# Designing a minibinder against exodeoxyribonuclease III

The target is exodeoxyribonuclease III from Cyprinodontiformes, possibly a single domain of it.

Target sequence: MTKFHVISWNVNGLNGQVKRAACLDLFRRHSVDIAFIQESHLRSRDTQRFANKFYYTDASASLSSKNRGSLIVLKRNLSLNILRKYGREDGRVLYLTTIIAGHKIAFISIYAPSSYEPDFFPKLISVLTQIHDYSFIIGADMNASIRENICDQDRVKFIVKTKS

Starting binder, 83 residues: RLFLVLSSPNGDIREGEYDPDDDDDSPFAAAARAMRERVRSMTPEEVEEEFDELQRRADSGDAQAAVDFLMFLLFVLELRDEN

This is the structural model for those sequences.
Amino acid sequence: MTKFHVISWNVNGLNGQVKRAACLDLFRRHSVDIAFIQESHLRSRDTQRFANKFYYTDASASLSSKNRGSLIVLKRNLSLNILRKYGREDGRVLYLTTIIAGHKIAFISIYAPSSYEPDFFPKLISVLTQIHDYSFIIGADMNASIRENICDQDRVKFIVKTKS
Amino acid sequence: RLFLVLSSPNGDIREGEYDPDDDDDSPFAAAARAMRERVRSMTPEEVEEEFDELQRRADSGDAQAAVDFLMFLLFVLELRDEN
Repeated sequence: MTKFHVISWNVNGLNGQVKRAACLDLFRRHSVDIAFIQESHLRSRDTQRFANKFYYTDASASLSSKNRGSLIVLKRNLSLNILRKYGREDGRVLYLTTIIAGHKIAFISIYAPSSYEPDFFPKLISVLTQIHDYSFIIGADMNASIRENICDQDRVKFIVKTKS
Repeated sequence: RLFLVLSSPNGDIREGEYDPDDDDDSPFAAAARAMRERVRSMTPEEVEEEFDELQRRADSGDAQAAVDFLMFLLFVLELRDEN
């Protein structure tokens, strides 16, 4: 299985056409394979426009009635066969599942609230439990920037051996 | 395999390379192994109490607790998958 270049980015709005084009160009220049985007502010009908000949957005999880808009942007050349899609109507959690070289993989976007939402964490448990048998690749905005010195954890990645 | 990239709230891009063959020997990887062993020793009641405490702290604005909640959840699910 090949390596993937992954980003996570709270873009704080993609309603401007110029900004959308600039973001997609940036992904191309940096050889991004998968981008987890938070705060797109795109309605469901507009998420398909966040695409070009190199990238597309699988936005089935984005909510037309909410301005948050979480997106998972994929490089077209990956040619992934997406098996399942999930998205909360508030844009807090969404995922895509696929099989790559026999490995079950879930691409998961998480956007934690900045204010009190009592259902967020219990529903996060519920959603991830339903797909616990997949290997997770997660892009998250947990409002964690408060600790800019998490550079010891700025590669907040870990490899957890699965039974596969 | 679990791979996590956290967004920066100041709008900077955070990035990483997912490599399924990578063995990470950093201090973060050591902390992750320690957390896995701790979770393995916990009773279901202790697990529920930890979720409740981490949620309470995260709901009050502790961003590290929100990250810890996610990491703890991922290890709990990994252990469940082993059984």

The structures here are computed, and "better" or "worse" reflects predicted interface scores, not measured affinity.

## The second strand and the long helix

Should glutamine in place of Glu15, together with glutamate in place of Leu74, be avoided? In the starting design, Glu15 on strand 2 hydrogen-bonds to the target's His5 and also touches Ile7. Leu74, on helix 3, rests against the target's Phe136 and Ile138.

Result: Yes, predicted binding drops, and the starting design remains the parent sequence. Gln15 keeps its predecessor's contacts, but Glu74 has only a slight contact with Phe136. A charged side chain probably suits that nonpolar patch poorly, though the two substitutions were not separated.

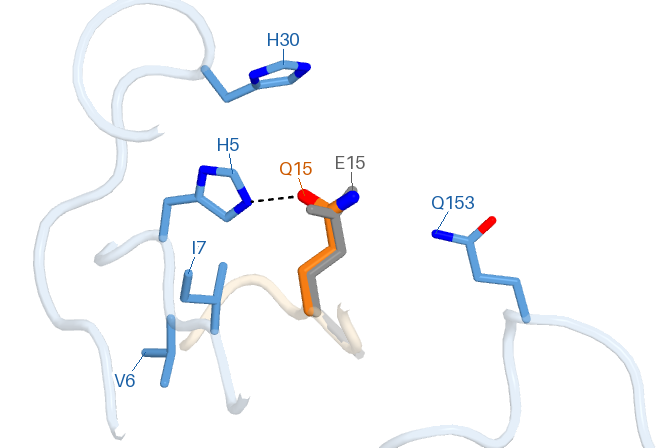
Glutamine in place of binder Glu15 (old side chain gray, new one orange), near target residues His5, Ile7 and His30 in blue. Here and below, any dashes link polar atoms that lie close in one sampled model; the text follows the consensus of the predictions, so the two can differ.

Sorry if this is a naive question: after leucine replaces Val5 and valine replaces Glu17, does predicted binding to the target go down? Val5, on strand 1, touches the target's Ser8 and pairs through its backbone with Ile138 and Ala140. Glu17, on strand 2, lies against the target's Lys3.

Result: No, it goes up instead, and both substitutions enter the parent sequence. Leu5 keeps the backbone pairing and now reaches Val6, Ile7, Ser8 and Arg155; Val17 touches Lys3 and His5. The larger leucine probably offers more nonpolar surface, but the pair shares the credit.

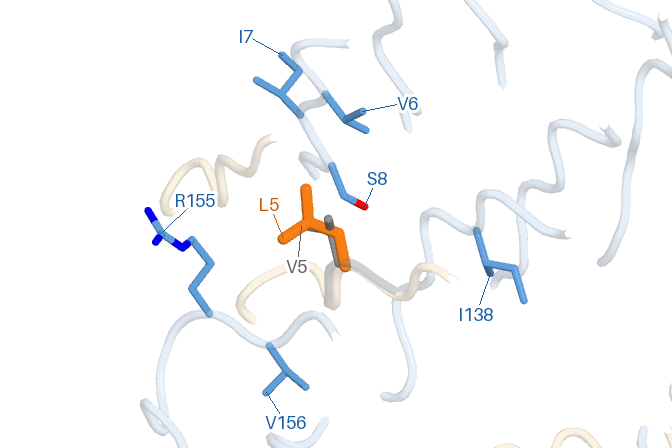
Leucine in place of binder Val5, beside target residues Val6, Ile7, Ser8 and Arg155.

## Helix 1 and the first strand

Is histidine in place of Phe28 likely to be harmful to predicted binding? Phe28, on helix 1, sits against the target's Cys151 and Phe158.

Result: No, it is likely neutral, and the parent sequence stays as it was. His28 makes no lasting contact with the target, and Arg1 and Leu2 each lose a neighbor as well. The contacts don't explain why the prediction holds level.

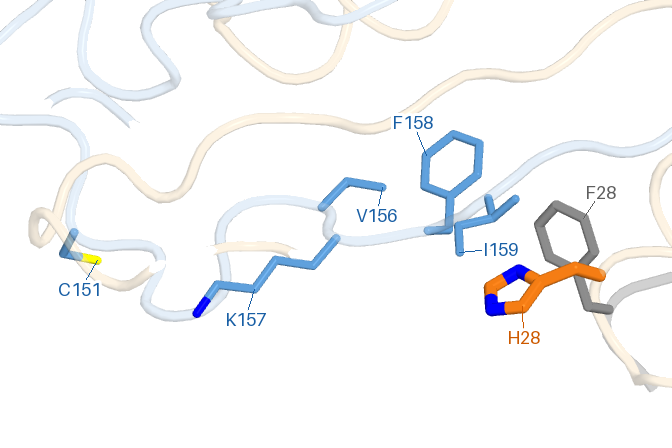
Histidine in place of binder Phe28, near target residues Cys151, Val156 and Phe158.

Would valine in place of Leu2 be a step backward for this binder? Leu2, on strand 1, touches the target's Phe136, Phe158 and Val160.

Result: No, it is a predicted step forward, and Val2 joins the parent sequence. It gives up Val160 but keeps both phenylalanines and gains backbone pairing with Phe158. That extra pairing may be what helps, since the side chain itself touches less than before.

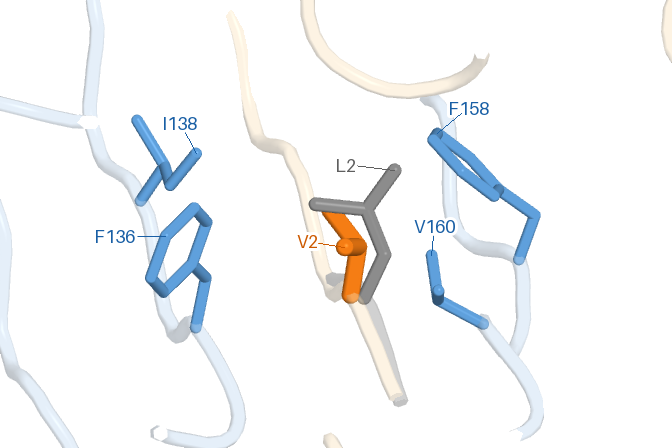
Valine in place of binder Leu2, beside target residues Phe136, Phe158 and Val160.

Does valine in place of Leu6 make the predicted binder–target association less stable? Leu6, also on strand 1, contacts the target's Ala140, Ser145 and Ile146.

Result: No, predicted stability is about the same, and the parent sequence is unchanged. Val6 holds on to Ile146 and picks up Met142. Both side chains are nonpolar and close in size, which probably explains the small effect.

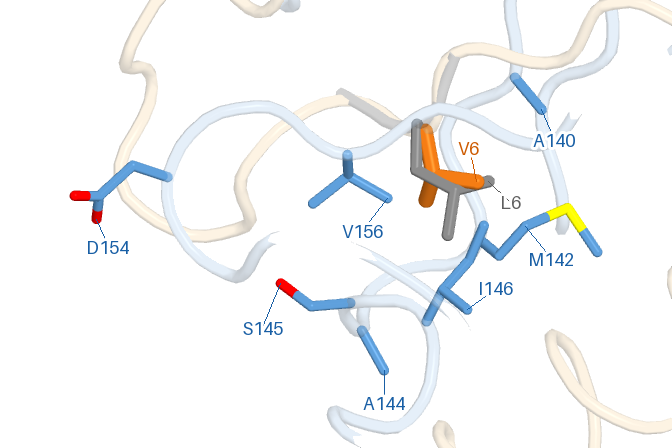
Valine in place of binder Leu6, near target residues Ala140, Met142, Ser145 and Ile146.

Should tyrosine in place of Leu5, combined with tryptophan in place of Leu74, be avoided? Leu5 touches the target's Val6, Ile7, Ser8 and Arg155 and pairs with Ile138 and Ala140. Leu74 nestles against Phe136, Ile138 and Phe158.

Result: Yes, predicted binding drops by a large margin, and the parent sequence stands. The model no longer places the binder reliably, so there are no new contacts to read. Two bulky aromatic rings may be too large for these sites, but which one does the harm is unknown.

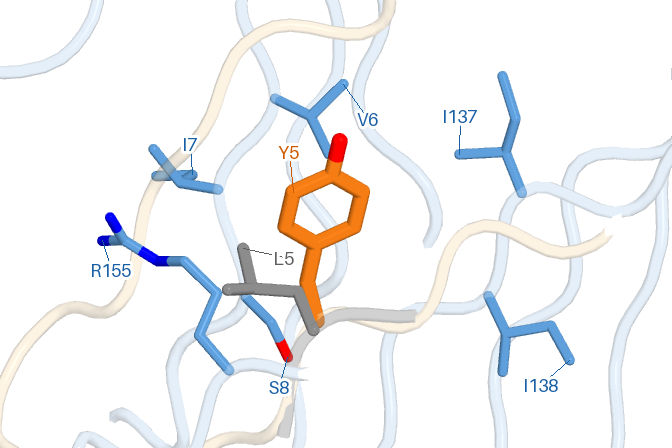
Tyrosine in place of binder Leu5, beside target residues Val6, Ile7, Ser8 and Arg155.

## Helix 2 and the far end of helix 3

Another naive one: after tyrosine replaces Asp59 and methionine replaces Asp81, does predicted binding go down? Asp59, on helix 2, touches the target's Tyr116. Asp81, near the end of helix 3, hydrogen-bonds to His132.

Result: Yes, it goes down, and neither change is kept. Tyr59 gathers many neighbors, including Pro113, Tyr116 and Phe121, and its side chain hydrogen-bonds to the backbone of Glu117. Met81 touches Thr129 and His132 without the hydrogen bond. The whole binder also shifts, and Arg14 loses its salt bridge with Asp154, which may offset the local gains.

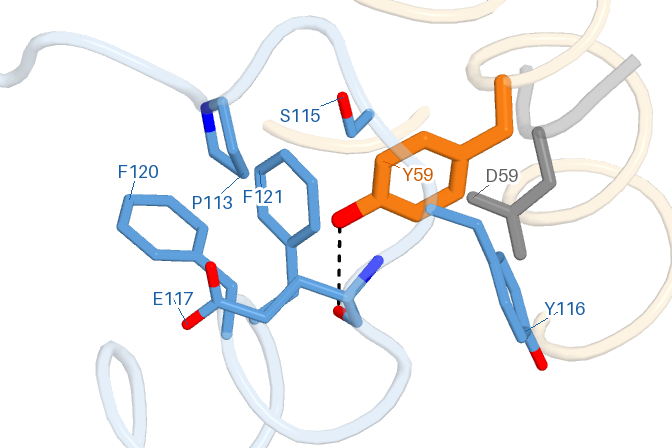
Tyrosine in place of binder Asp59, near target residues Pro113, Tyr116, Glu117 and Phe121, with the old binder laid onto the new pose.

Is the milder pair, asparagine in place of Asp59 and alanine in place of Asp81, likely to be harmful? The parent sequence has the same two aspartates, with the same contacts to Tyr116 and His132.

Result: No, it is likely neutral by prediction, and the parent sequence is retained. Asn59 still touches Tyr116, while Ala81 loses the hydrogen bond and nearly all contact with His132. In this pairing, at least, that bond seems dispensable.

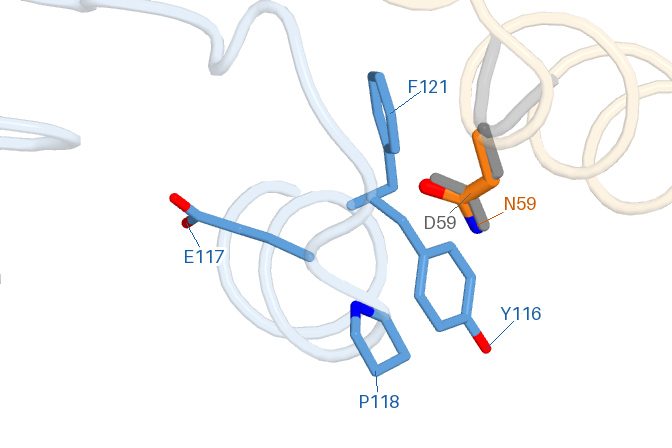
Asparagine in place of binder Asp59, beside target residues Tyr116, Glu117 and Phe121.

## Strand 1, the helix 3 core and the loop at Ser7

Would glutamine in place of Leu4 be a step backward for this binder? Leu4, on strand 1, touches the target's Ile138 and Val156 and pairs through its backbone with Val156.

Result: Yes, predicted binding worsens, and Leu4 stays. Gln4 pairs with Phe136 and Ile138 instead, and its side chain moves to Ile159. A polar side chain is probably a poor match for these nonpolar surroundings.

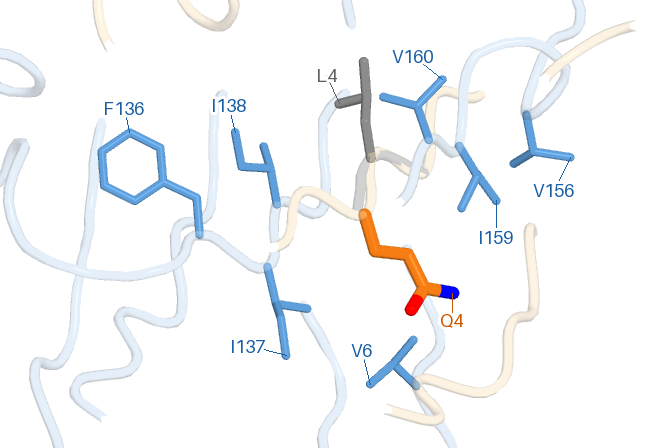
Glutamine in place of binder Leu4, near target residues Phe136, Ile138, Val156 and Ile159.

Does glutamine in place of Phe69 make the predicted association less stable? Phe69, on helix 3, fits against the target's Phe121 and Ile125.

Result: Yes, it becomes much less stable by prediction, so Phe69 stays. Gln69 keeps Phe121 but loses Ile125. The likely reason is the swap of a large nonpolar ring for a smaller, polar side chain.

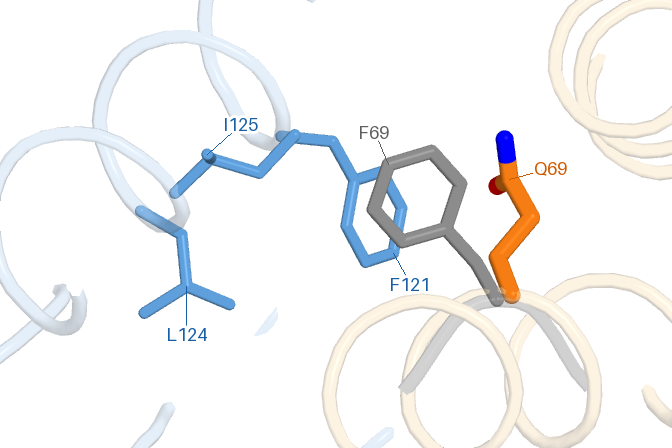
Glutamine in place of binder Phe69, beside target residues Phe121, Leu124 and Ile125.

Should asparagine in place of Ser7 be avoided? Ser7, in the loop after strand 1, hydrogen-bonds to the target's Ser8 and Gln38 and to the backbone of Trp9. Its own backbone pairs with Ala140.

Result: Not necessarily; the prediction is neutral, and the parent sequence keeps its serine. Asn7 preserves the bonds to Ser8 and Gln38 and the backbone pairing, but not the bond to Trp9. Another small polar side chain seems to do much the same job.

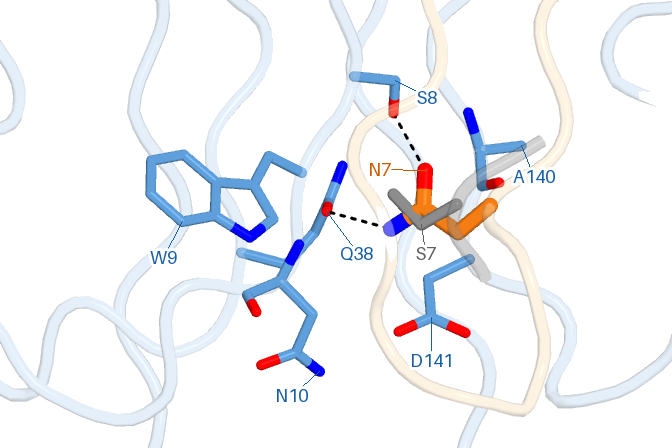
Asparagine in place of binder Ser7, near target residues Ser8, Trp9, Gln38 and Asp141.

Forgive me for asking again: after tyrosine replaces Phe69 and aspartate replaces Leu73, does predicted binding go down? Phe69 touches Phe121 and Ile125, and Leu73, one helical turn on, touches Leu124, Ile125 and Leu128, all on the target.

Result: Yes, it goes down by a large margin, and both original residues stay. Tyr69 keeps both of its neighbors, while Asp73 retains only Ile125. The charge placed among nonpolar residues is a plausible culprit, though tyrosine was not tried alone.

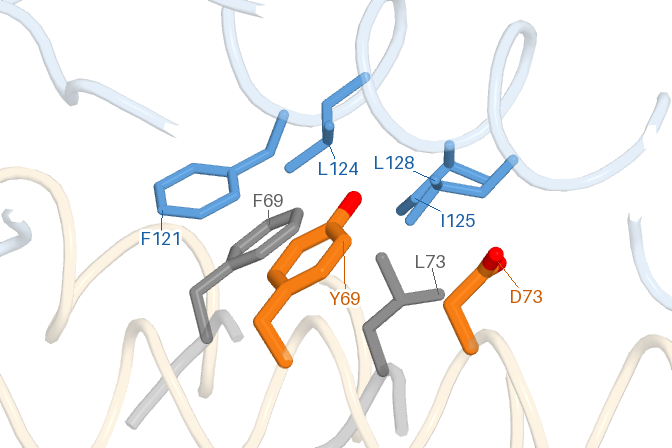
Tyrosine in place of binder Phe69 and aspartate in place of Leu73, near target residues Phe121, Leu124, Ile125 and Leu128.

Is isoleucine in place of Phe69 likely to be harmful? This substitution stays nonpolar at the position facing the target's Phe121 and Ile125.

Result: Yes, it is likely very harmful by prediction, and Phe69 is kept. Ile69 loses Ile125, the binder shifts, and Arg14 loses its salt bridge with Asp154. Nonpolar character alone seems insufficient here; the missing ring may matter.

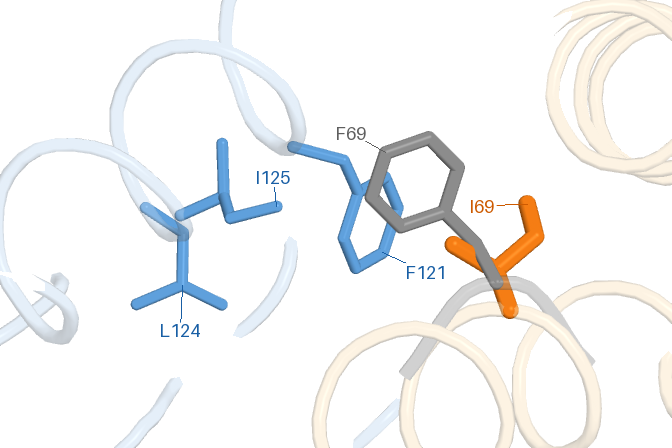
Isoleucine in place of binder Phe69, beside target residues Phe121, Leu124 and Ile125.

Would methionine in place of Phe69 be a step backward? It is a longer, flexible nonpolar side chain at the same site against Phe121 and Ile125.

Result: Yes, predicted binding worsens, though less severely than with isoleucine or glutamine, and the parent sequence stays. Met69 also keeps only Phe121, while neighboring Gln55 loses its contacts with Phe121 and Pro122. Length does not seem to replace an aromatic ring.

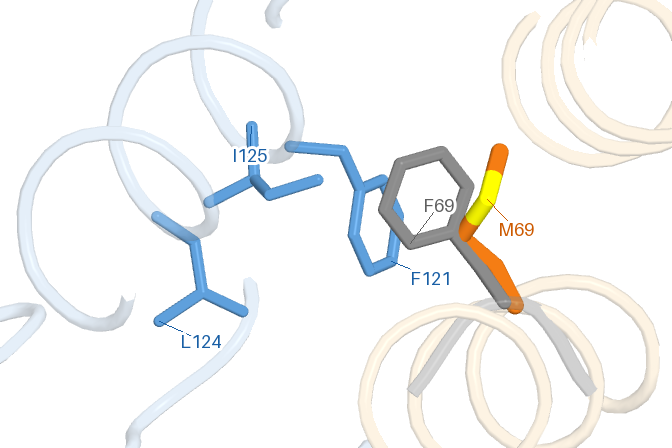
Methionine in place of binder Phe69, near target residues Phe121, Leu124 and Ile125.

## Back to the paired strands

Does aspartate in place of Glu15, with leucine in place of Tyr18, make the predicted association less stable? Glu15 touches the target's Ile7, and its backbone hydrogen-bonds to Arg155. Tyr18, on the same strand, touches Met1, Phe4 and Ile137 and pairs with Phe4.

Result: Yes, it becomes less stable by prediction, and the parent sequence is unchanged. Asp15 forms a salt bridge with Arg155, but Leu18 loses Met1. The smaller, non-aromatic side chain may cost more than the salt bridge returns, though the pair leaves this open.

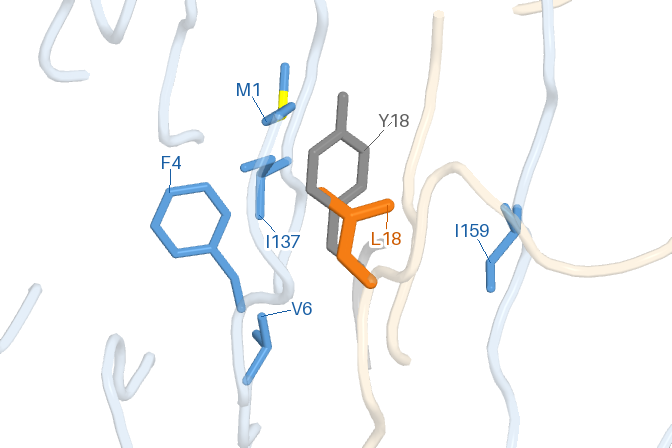
Leucine in place of binder Tyr18, beside target residues Met1, Phe4 and Ile137.

Should proline in place of Leu5, along with phenylalanine in place of Ala63, be avoided? Leu5 holds its nonpolar contacts and its backbone pairing with Ile138 and Ala140. Ala63, on helix 3, touches the target's Asn143.

Result: Yes, predicted binding drops sharply, and neither change is adopted. Again the model gives no dependable placement. Proline lacks the backbone N–H that strand pairing uses, a likely problem at position 5, but the phenylalanine could contribute too.

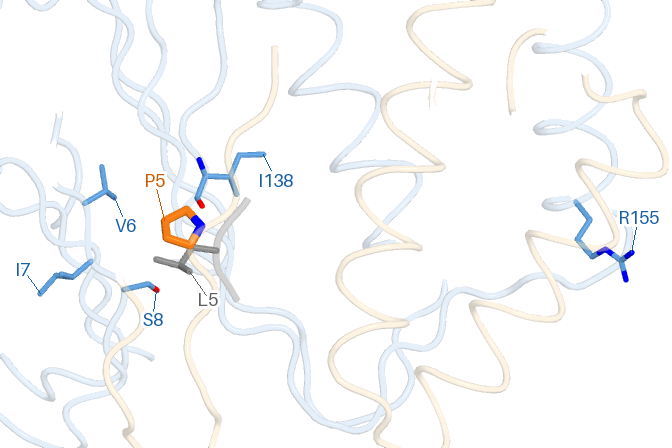
Proline in place of binder Leu5, near target residues Val6, Ile7, Ser8 and Ile138.

## The best design

The best design carries three substitutions: valine in place of Leu2, leucine in place of Val5 and valine in place of Glu17. It is predicted to bind better than the starting design.

Final binder sequence: RVFLLLSSPNGDIREGVYDPDDDDDSPFAAAARAMRERVRSMTPEEVEEEFDELQRRADSGDAQAAVDFLMFLLFVLELRDEN

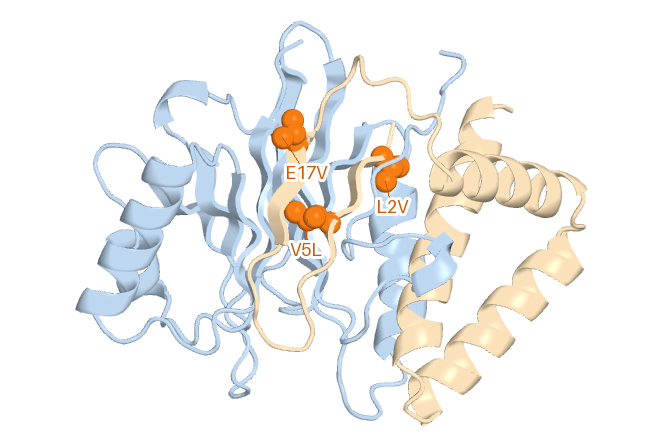
The whole final complex, target pale blue and binder pale orange, with the changed side chains at positions 2, 5 and 17 as orange spheres.

## What this target wants from a binder

The predictions favor a nonpolar first strand that pairs with the target's backbone around Phe136 to Ala140. Valine is preferred to leucine at position 2, and leucine to glutamine at position 4. Leucine at position 5 arrived in a favorable pair, while tyrosine and proline there appeared in pairs that fared far worse. Position 6 accepts leucine or valine.

On helix 3, position 69 calls for phenylalanine against Phe121 and Ile125: glutamine, isoleucine and methionine all fall short, and tyrosine remains unresolved. Positions 73 and 74 probably need nonpolar side chains, since a charge at either came with a loss, and tryptophan at 74 also appeared in a losing pair.

On strand 2, valine at position 17 belongs to the favorable pair, and Tyr18 is probably worth keeping. Position 7 tolerates serine or asparagine, and position 28 tolerates histidine. At 59 and 81, the small replacements are neutral together, while the bulkier pair is not.

What to avoid, by these predictions, is polar or charged groups in the nonpolar patches, and probably proline in the pairing strand. New contacts alone are no guarantee either: Tyr59 gained several in a design that still ranked lower.